Minibinder designs against a Myxococcota STAS/SEC14 domain-containing protein

Target sequence, possibly one domain of the full protein: MWRIEYDPGERLLTMRLRDHVGLVEMRALNRAHARALEATGGDGFRVFVDLRGLHPLDTPSAELLADMKRVAMALEGYGGRAVLVDSATVAMQQRNTTLEDGGDPRELITLEPSEADRWLSS

Starting binder, 63 residues: RRRIAFELTRNPDGRGTLKIEFDDDDRPTYLDPDDDDFEDDARRYFGPDDDDDDLEDLREILQ

The two are predicted to dock like this:
């Protein structure tokens, strides 16, 4: 199950993934993500990704999620990202994906919702 | 500068529901592959990148 939303009032792109998300569902999310990025309209925005309760992604699905992160980071308006996870395994997977792209000092990966909130508010 | 949201959920019967919220519309849109307007609605909300594989993905999710 997934949700993606852009809120122009808060300038916040939110993504929620949970349970089983297969490759077909991930391809649909990737298209919705492109539309949500277009909705930013060149303004500054931040990203919140909630992955709690997400079952392990297969390799091509994990690569699509990494591509979504890369596309958002490439936009001039990109202001940073908080990724909320519920396991050290998922945290490591998300960190490794960003390191393959050279790292992102504006990305926080955390198990704590309050840390994500503070990061997005700073 | 418009709010947009997409939500994919699984019903208890295993069928997917795709809910779309767009600031120009007063009500959310639920894509239905049995509607005559399905392909036009998919293009409207997901954009003009409308190859047959993209529409087939949505049909697979929603049936």
């Amino acid at each position: 199950m997934w949700r993606i939303e852009y809120d122009p009032g808060e300038r916040l792109l939110t993504m929620r993934l949970r349970d089983h998300v297969g490759l077909v569902e991930m391809r649909a999310l990737n298209r919705a993500h492109a539309r949500a990025l277009e909705a930013t309209g060149g303004d500054g925005f931040r990203v919140f990704v909630d992955l709690r309760g997400l079952h392990p992604l297969d390799t091509p699905s994990a690569e699509l999620l990494a591509d979504m992160k890369r596309v958002a980071m490439a936009l001039e308006g990109y202001g940073g990202r908080a990724v909320l996870v519920d396991s050290a395994t998922v945290a490591m997977q998300q960190r490794n994906t960003t390191l393959e792209d050279g790292g992102d000092p504006r990305e926080l990966i955390t198990l704590e919702p309050s840390e994500a909130d503070r990061w997005l508010s700073s | 500068r418009r709010r947009i949201a997409f939500e994919l959920t699984r019903n208890p019967d295993g069928r997917g529901t795709l809910k779309i919220e767009f600031d120009d519309d007063d009500r959310p849109t639920y894509l239905d592959p049995d509607d005559d307007d399905f392909e036009d609605d998919a293009r409207r909300y997901f954009g003009p990148d409308d190859d047959d594989d993209d529409l087939e993905d949505l049909r697979e999710i929603l049936q």

The site on this STAS/SEC14 domain-containing protein consisted of its N-terminal strand and a neighbouring helix. The binder's first strand paired with the target strand through backbone hydrogen bonds to target Trp2, Ile4 and Tyr6. The binder's helices met the target helix, which presented nonpolar Val24 and Ala32 among charged Glu25, Arg27, Arg31 and Arg35. All structures and outcomes here were predicted by a model, and real binding may differ. Each design was compared with its parent sequence, the best one up to that point.

The first design combined T9S and Y30F. Binder Thr9, in the first strand, grazed target Met1, while Tyr30, in a loop, had no lasting target contact. The design ranked worse. Both new residues behaved like the old ones, although binder Ile4 lost its packing on target Arg35 and binder Asp57 gained a salt bridge to target Arg31. The contacts gave no clear explanation.

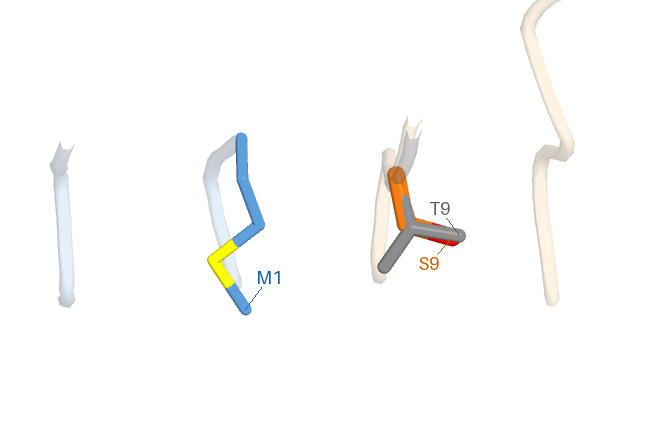
T9S beside target Met1, with the old side chain in gray, the new one in orange and the target in blue. Here and below, any dashes link polar atoms that lie close in one sampled model; the description keeps to bonds found in a majority of the models.

F6Q changed a first-strand phenylalanine that lay against target Trp2, Ile4, Ala32 and Arg35. The result was a far poorer predicted binder. Glutamine kept the backbone hydrogen bond but packed only against Trp2 and Ala32. A flexible, polar side chain probably filled this largely nonpolar space between strand and helix less well than the ring.

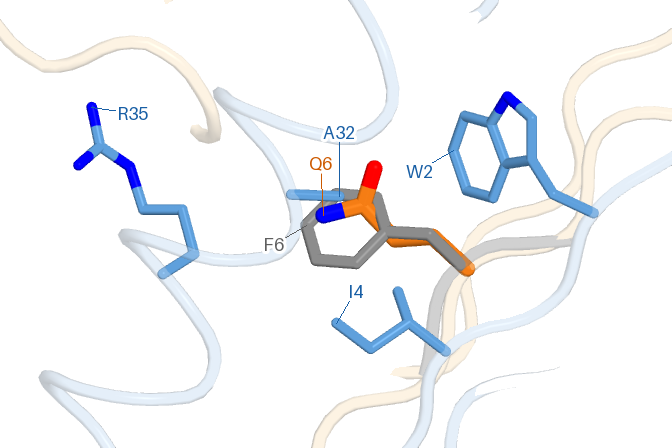
F6Q among target Trp2, Ile4, Ala32 and Arg35.

R2N and F46I came together. Binder Arg2, in the opening loop, brushed target Tyr6, Pro8 and Ala39, and Phe46, in the binder's first helix, rested on target Arg31 and Ala32. This pair ranked worse. Asn2 no longer reached Tyr6, Ile46 missed Ala32, and binder Ile61 came away from target Glu25. Isoleucine's shorter reach may have mattered, though neither mutation was tested alone.

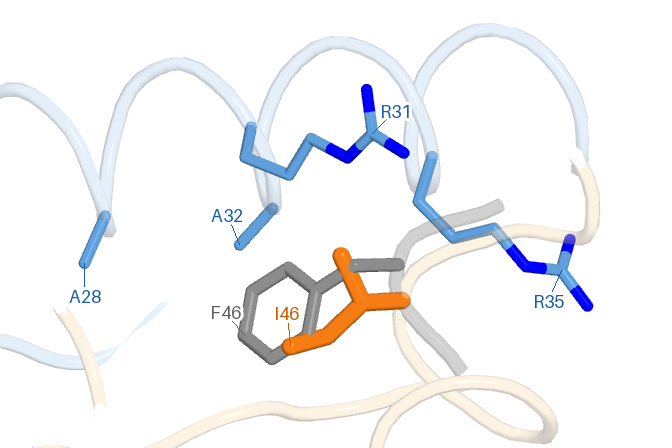
F46I with target Ala28, Arg31, Ala32 and Arg35.

L8F was paired with D49G. Binder Leu8, in the first strand, made a backbone hydrogen bond to target Trp2 and packed against Trp2 and Glu25, while the binder's loop residue Asp49 just reached target Arg31. The design ranked better and became the parent sequence. Phe8 kept the same partners, Gly49 had no steady contact, and binder Asp54 lost its salt bridge to Arg31. An aromatic ring may have covered the tryptophan more fully, but the gain could have come from either mutation.

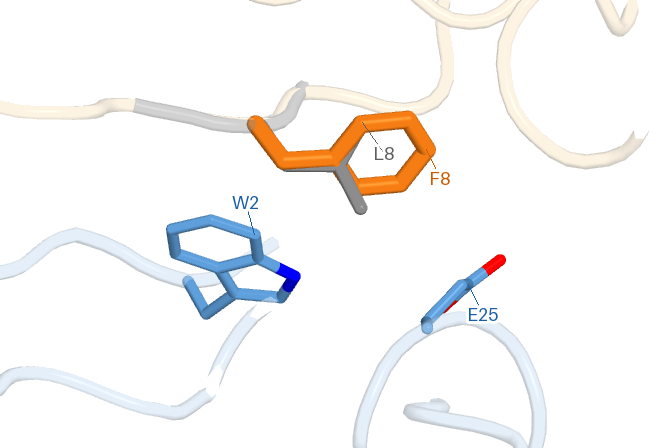
L8F beside target Trp2 and Glu25.

The next design carried R3Q and F8D. Binder Arg3, in the opening loop, formed a salt bridge with target Glu5, touched Pro8 and lay near the target's own Arg3; binder Phe8 lay on target Trp2 and Glu25. The design ranked far worse. The binder could not be placed on the target with confidence, so no new contacts could be read. Losing a salt bridge and putting a negative charge beside Glu25 were both plausible causes.

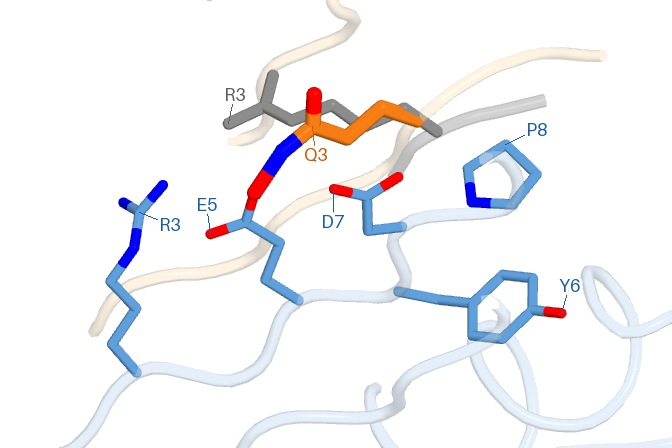
R3Q with target Arg3, Glu5, Tyr6, Asp7 and Pro8.

R1P and F8Y altered the binder's N-terminal arginine, which contacted target Pro8, Gly41 and Asp43, and the ring lying on target Trp2 and Glu25. The ranking was essentially unchanged, and the parent sequence stayed. Pro1 made only glancing contacts, giving up a hydrogen bond to Gly41 and a salt bridge to Asp43, while Tyr8 kept the packing and added a hydrogen bond to Glu25. These effects may have been small or may have cancelled.

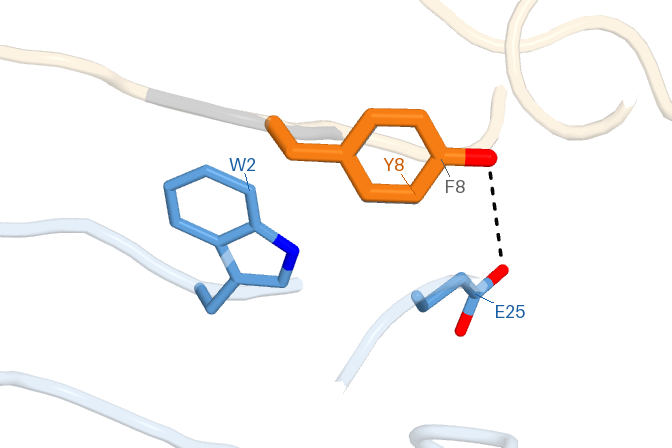
F8Y beside target Trp2 and Glu25.

D50F replaced a binder loop aspartate that formed a salt bridge with target Arg31. This gave a better predicted binder, and the mutation was carried forward. Phe50 only skimmed Arg31, but binder Asp54 regained its salt bridge to that arginine while losing a backbone hydrogen bond to it. Binder Leu18 also left target Trp2. The benefit may have come from removing a competing acid near Arg31, since the ring itself made little contact.

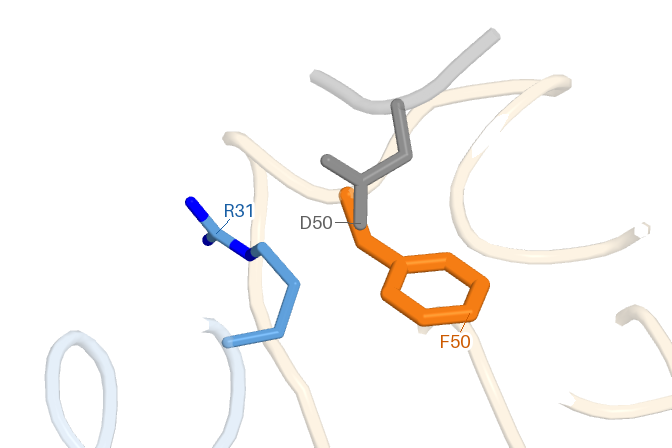
D50F beside target Arg31.

R2E reversed the charge of a binder loop residue in light contact with target Pro8 and Ala39. It ranked level with the parent sequence and was not kept. Glu2 formed a salt bridge with target Arg35, and binder Leu18 returned to target Trp2. An ion pair on a mobile chain end probably added little.

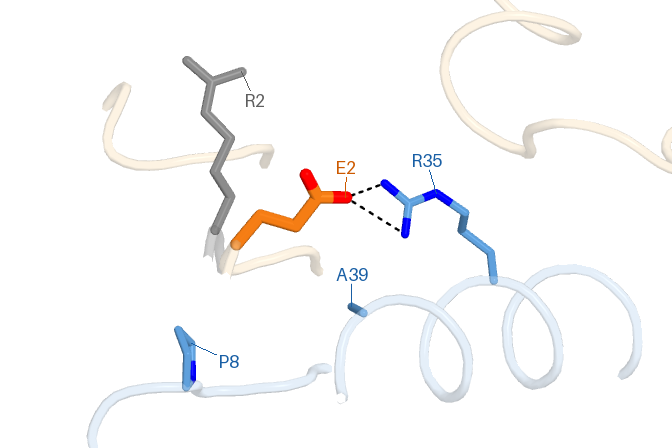
R2E with target Pro8, Arg35 and Ala39.

D57W fell in the binder's second helix, where Asp57 packed against target Val24 and formed a salt bridge with Arg27. The design ranked far worse. Tryptophan touched both residues, and binder Leu18 and Phe50 gained packing elsewhere, but the salt bridge was gone. Charge pairing with Arg27 apparently mattered more than added surface, or the large ring fitted poorly.

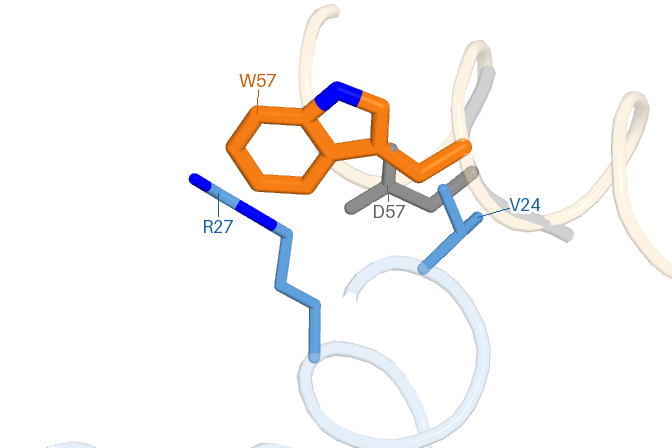
D57W beside target Val24 and Arg27.

F6V and F50W were made together. Binder Phe6 sat among target Trp2, Ile4, Ala32 and Arg35, whereas Phe50 hardly met target Arg31. A far poorer predicted binder resulted. Val6 kept the backbone hydrogen bond but lost packing on Ile4 and Arg35, and Trp50 settled against Arg31 as binder Phe46 lost that contact. The resemblance to F6Q suggested an underfilled space at position 6, although Trp50 may also have contributed.

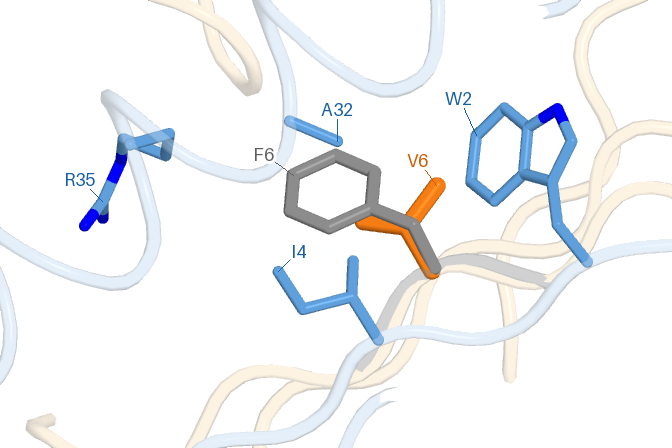
F6V among target Trp2, Ile4, Ala32 and Arg35.

F22T and E56A changed the binder's second strand, where Phe22 grazed target Arg35, and its second helix, where Glu56 had no regular target contact. The design ranked better, and both mutations entered the parent sequence. Neither new residue made a steady contact with the target, though binder Leu18 again packed against target Trp2. That contact had also appeared in designs that did not improve, so the gain remained unexplained.

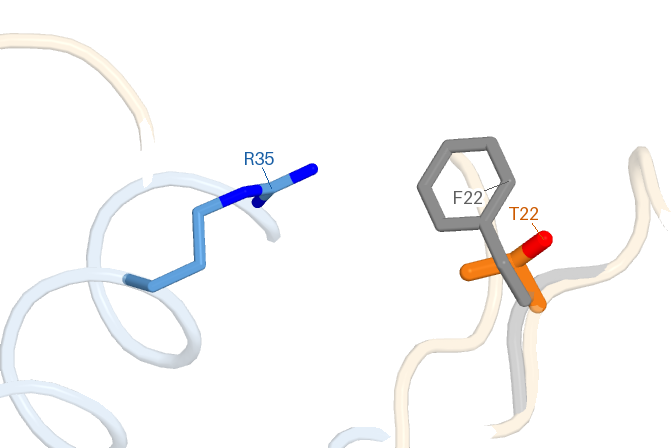
F22T with target Arg35.

F46V shortened the first-helix side chain that rested on target Arg31 and Ala32. It was a poorer predicted binder than its parent. Val46 reached only Arg31, as isoleucine had. With no second mutation present, this supported the idea that the position needed enough length to reach Ala32.

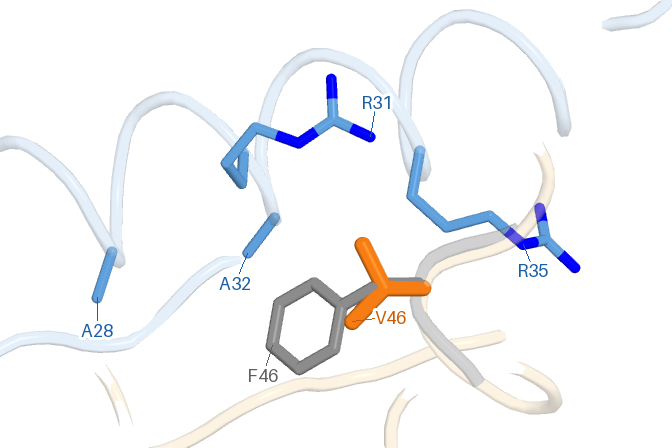
F46V with target Ala28, Arg31, Ala32 and Arg35.

F8Y was then combined with G49D. Binder Phe8 lay on target Trp2 and Glu25, and the binder's loop residue Gly49 brushed target Arg31. The design ranked about the same and was set aside. Tyr8 again hydrogen-bonded to Glu25, Asp49 stayed at the fringe of Arg31, and binder Phe50 packed against that arginine. The tolerated return of aspartate hinted that Gly49 was not essential.

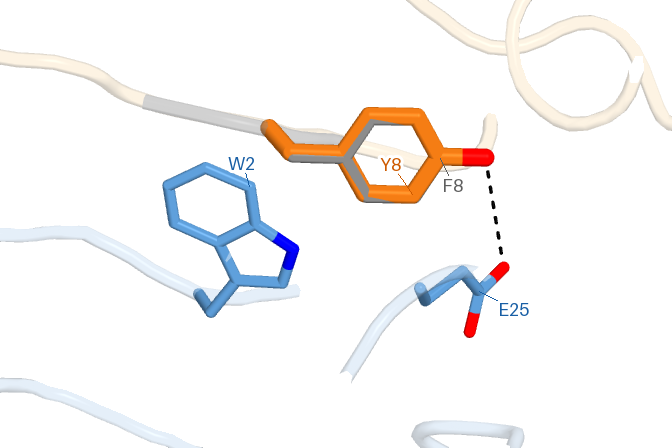
F8Y with target Trp2 and Glu25.

E60R reversed a charge in the binder's second helix, where Glu60 leaned on target Val24. Predicted binding was comparable, and the parent sequence was retained. Arg60 kept the Val24 contact while sitting near the like-charged target Arg27. The aliphatic stem of either side chain probably supplied the packing, with charge mattering little.

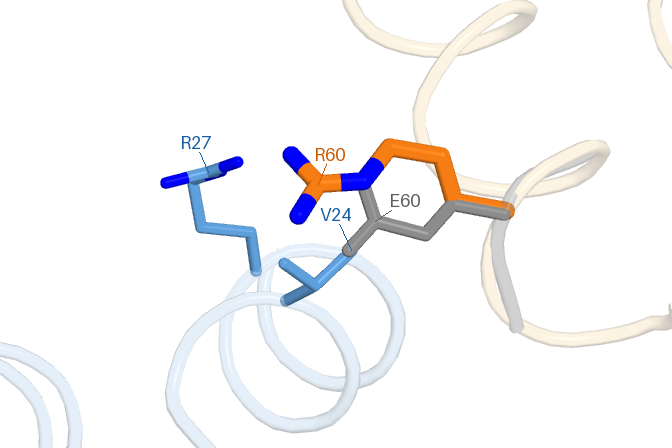
E60R beside target Val24 and Arg27.

Another design joined F8Y with P48D. Binder Pro48, in a loop, lightly touched target Arg31 and Glu38, while Phe8 had its usual partners, target Trp2 and Glu25. It ranked neither better nor worse and was not adopted. Tyr8 made its hydrogen bond to Glu25, Asp48 made a backbone hydrogen bond to Arg31, and binder Leu18 lost contact with Trp2. The added bonds may simply have replaced bonds to water.

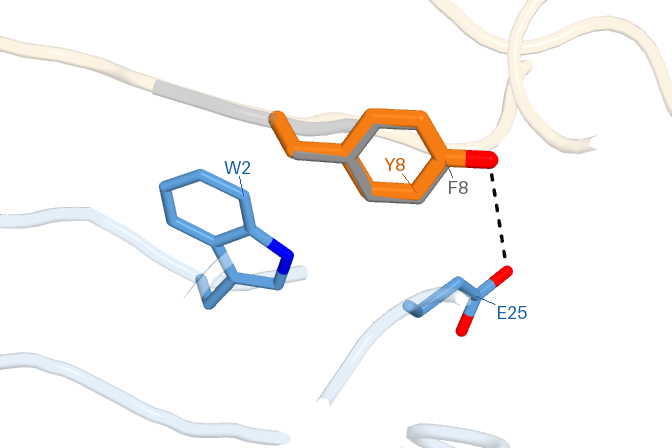
F8Y next to target Trp2 and Glu25.

R1N and F8W replaced binder Arg1, which formed a salt bridge with target Asp43, and the ring on target Trp2 and Glu25. The ranking held steady, so the parent sequence remained. Asn1 had no lasting contact, while Trp8 kept the existing contacts and also reached target Met1. Binder Leu18 came off Trp2. Position 8 seemed to accommodate a larger ring, though any benefit may have been offset by the losses.

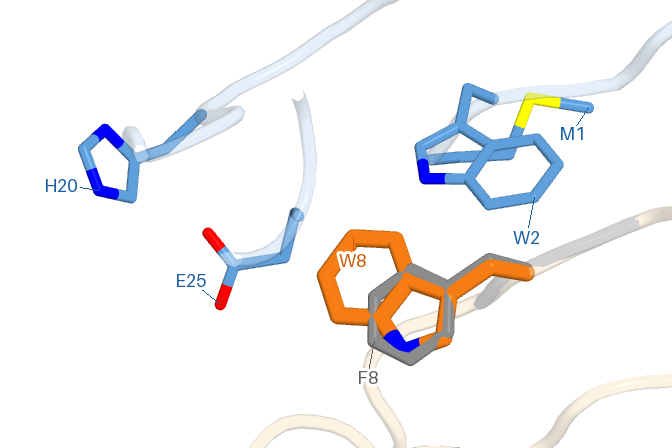
F8W with target Met1, Trp2, His20 and Glu25.

The best design overall carried L8F, F22T, D49G, D50F and E56A. It ranked far better than the starting binder, and its interface was predicted with confidence.

Final sequence: RRRIAFEFTRNPDGRGTLKIETDDDDRPTYLDPDDDDFEDDARRYFGPGFDDDDLADLREILQ

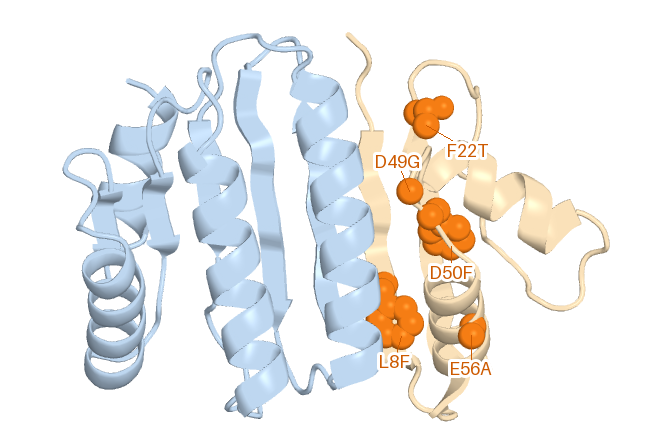
The final complex, with the target in pale blue, the binder in pale orange and the side chains that differ from the start as orange spheres.

Against this target, the predictions favored a binder strand paired with the target's N-terminal strand through the backbones of binder positions 4, 6 and 8, supported by aromatic side chains. Binder Phe6 filled the space between target strand and helix, and Phe46 spanned target Arg31 and Ala32. At position 8, against target Trp2, designs with phenylalanine, tyrosine or tryptophan ranked alike. Around this core, binder Asp57 and Asp54 paired with target Arg27 and Arg31, binder Glu7 and Glu21 with target Arg3, and binder Arg3 and Arg10 with target Glu5 and Glu25, although of these only Asp57 was mutated alone.

The predictions argued against smaller or polar residues at position 6, short branched ones at 46 and a bulky replacement for Asp57. Less certainly, they also disfavored an acid at position 8 and a second acid competing for target Arg31 from position 50. Charge reversals at positions 2 and 60 were tolerated, and extra polar contacts at the rim brought no clear predicted gain.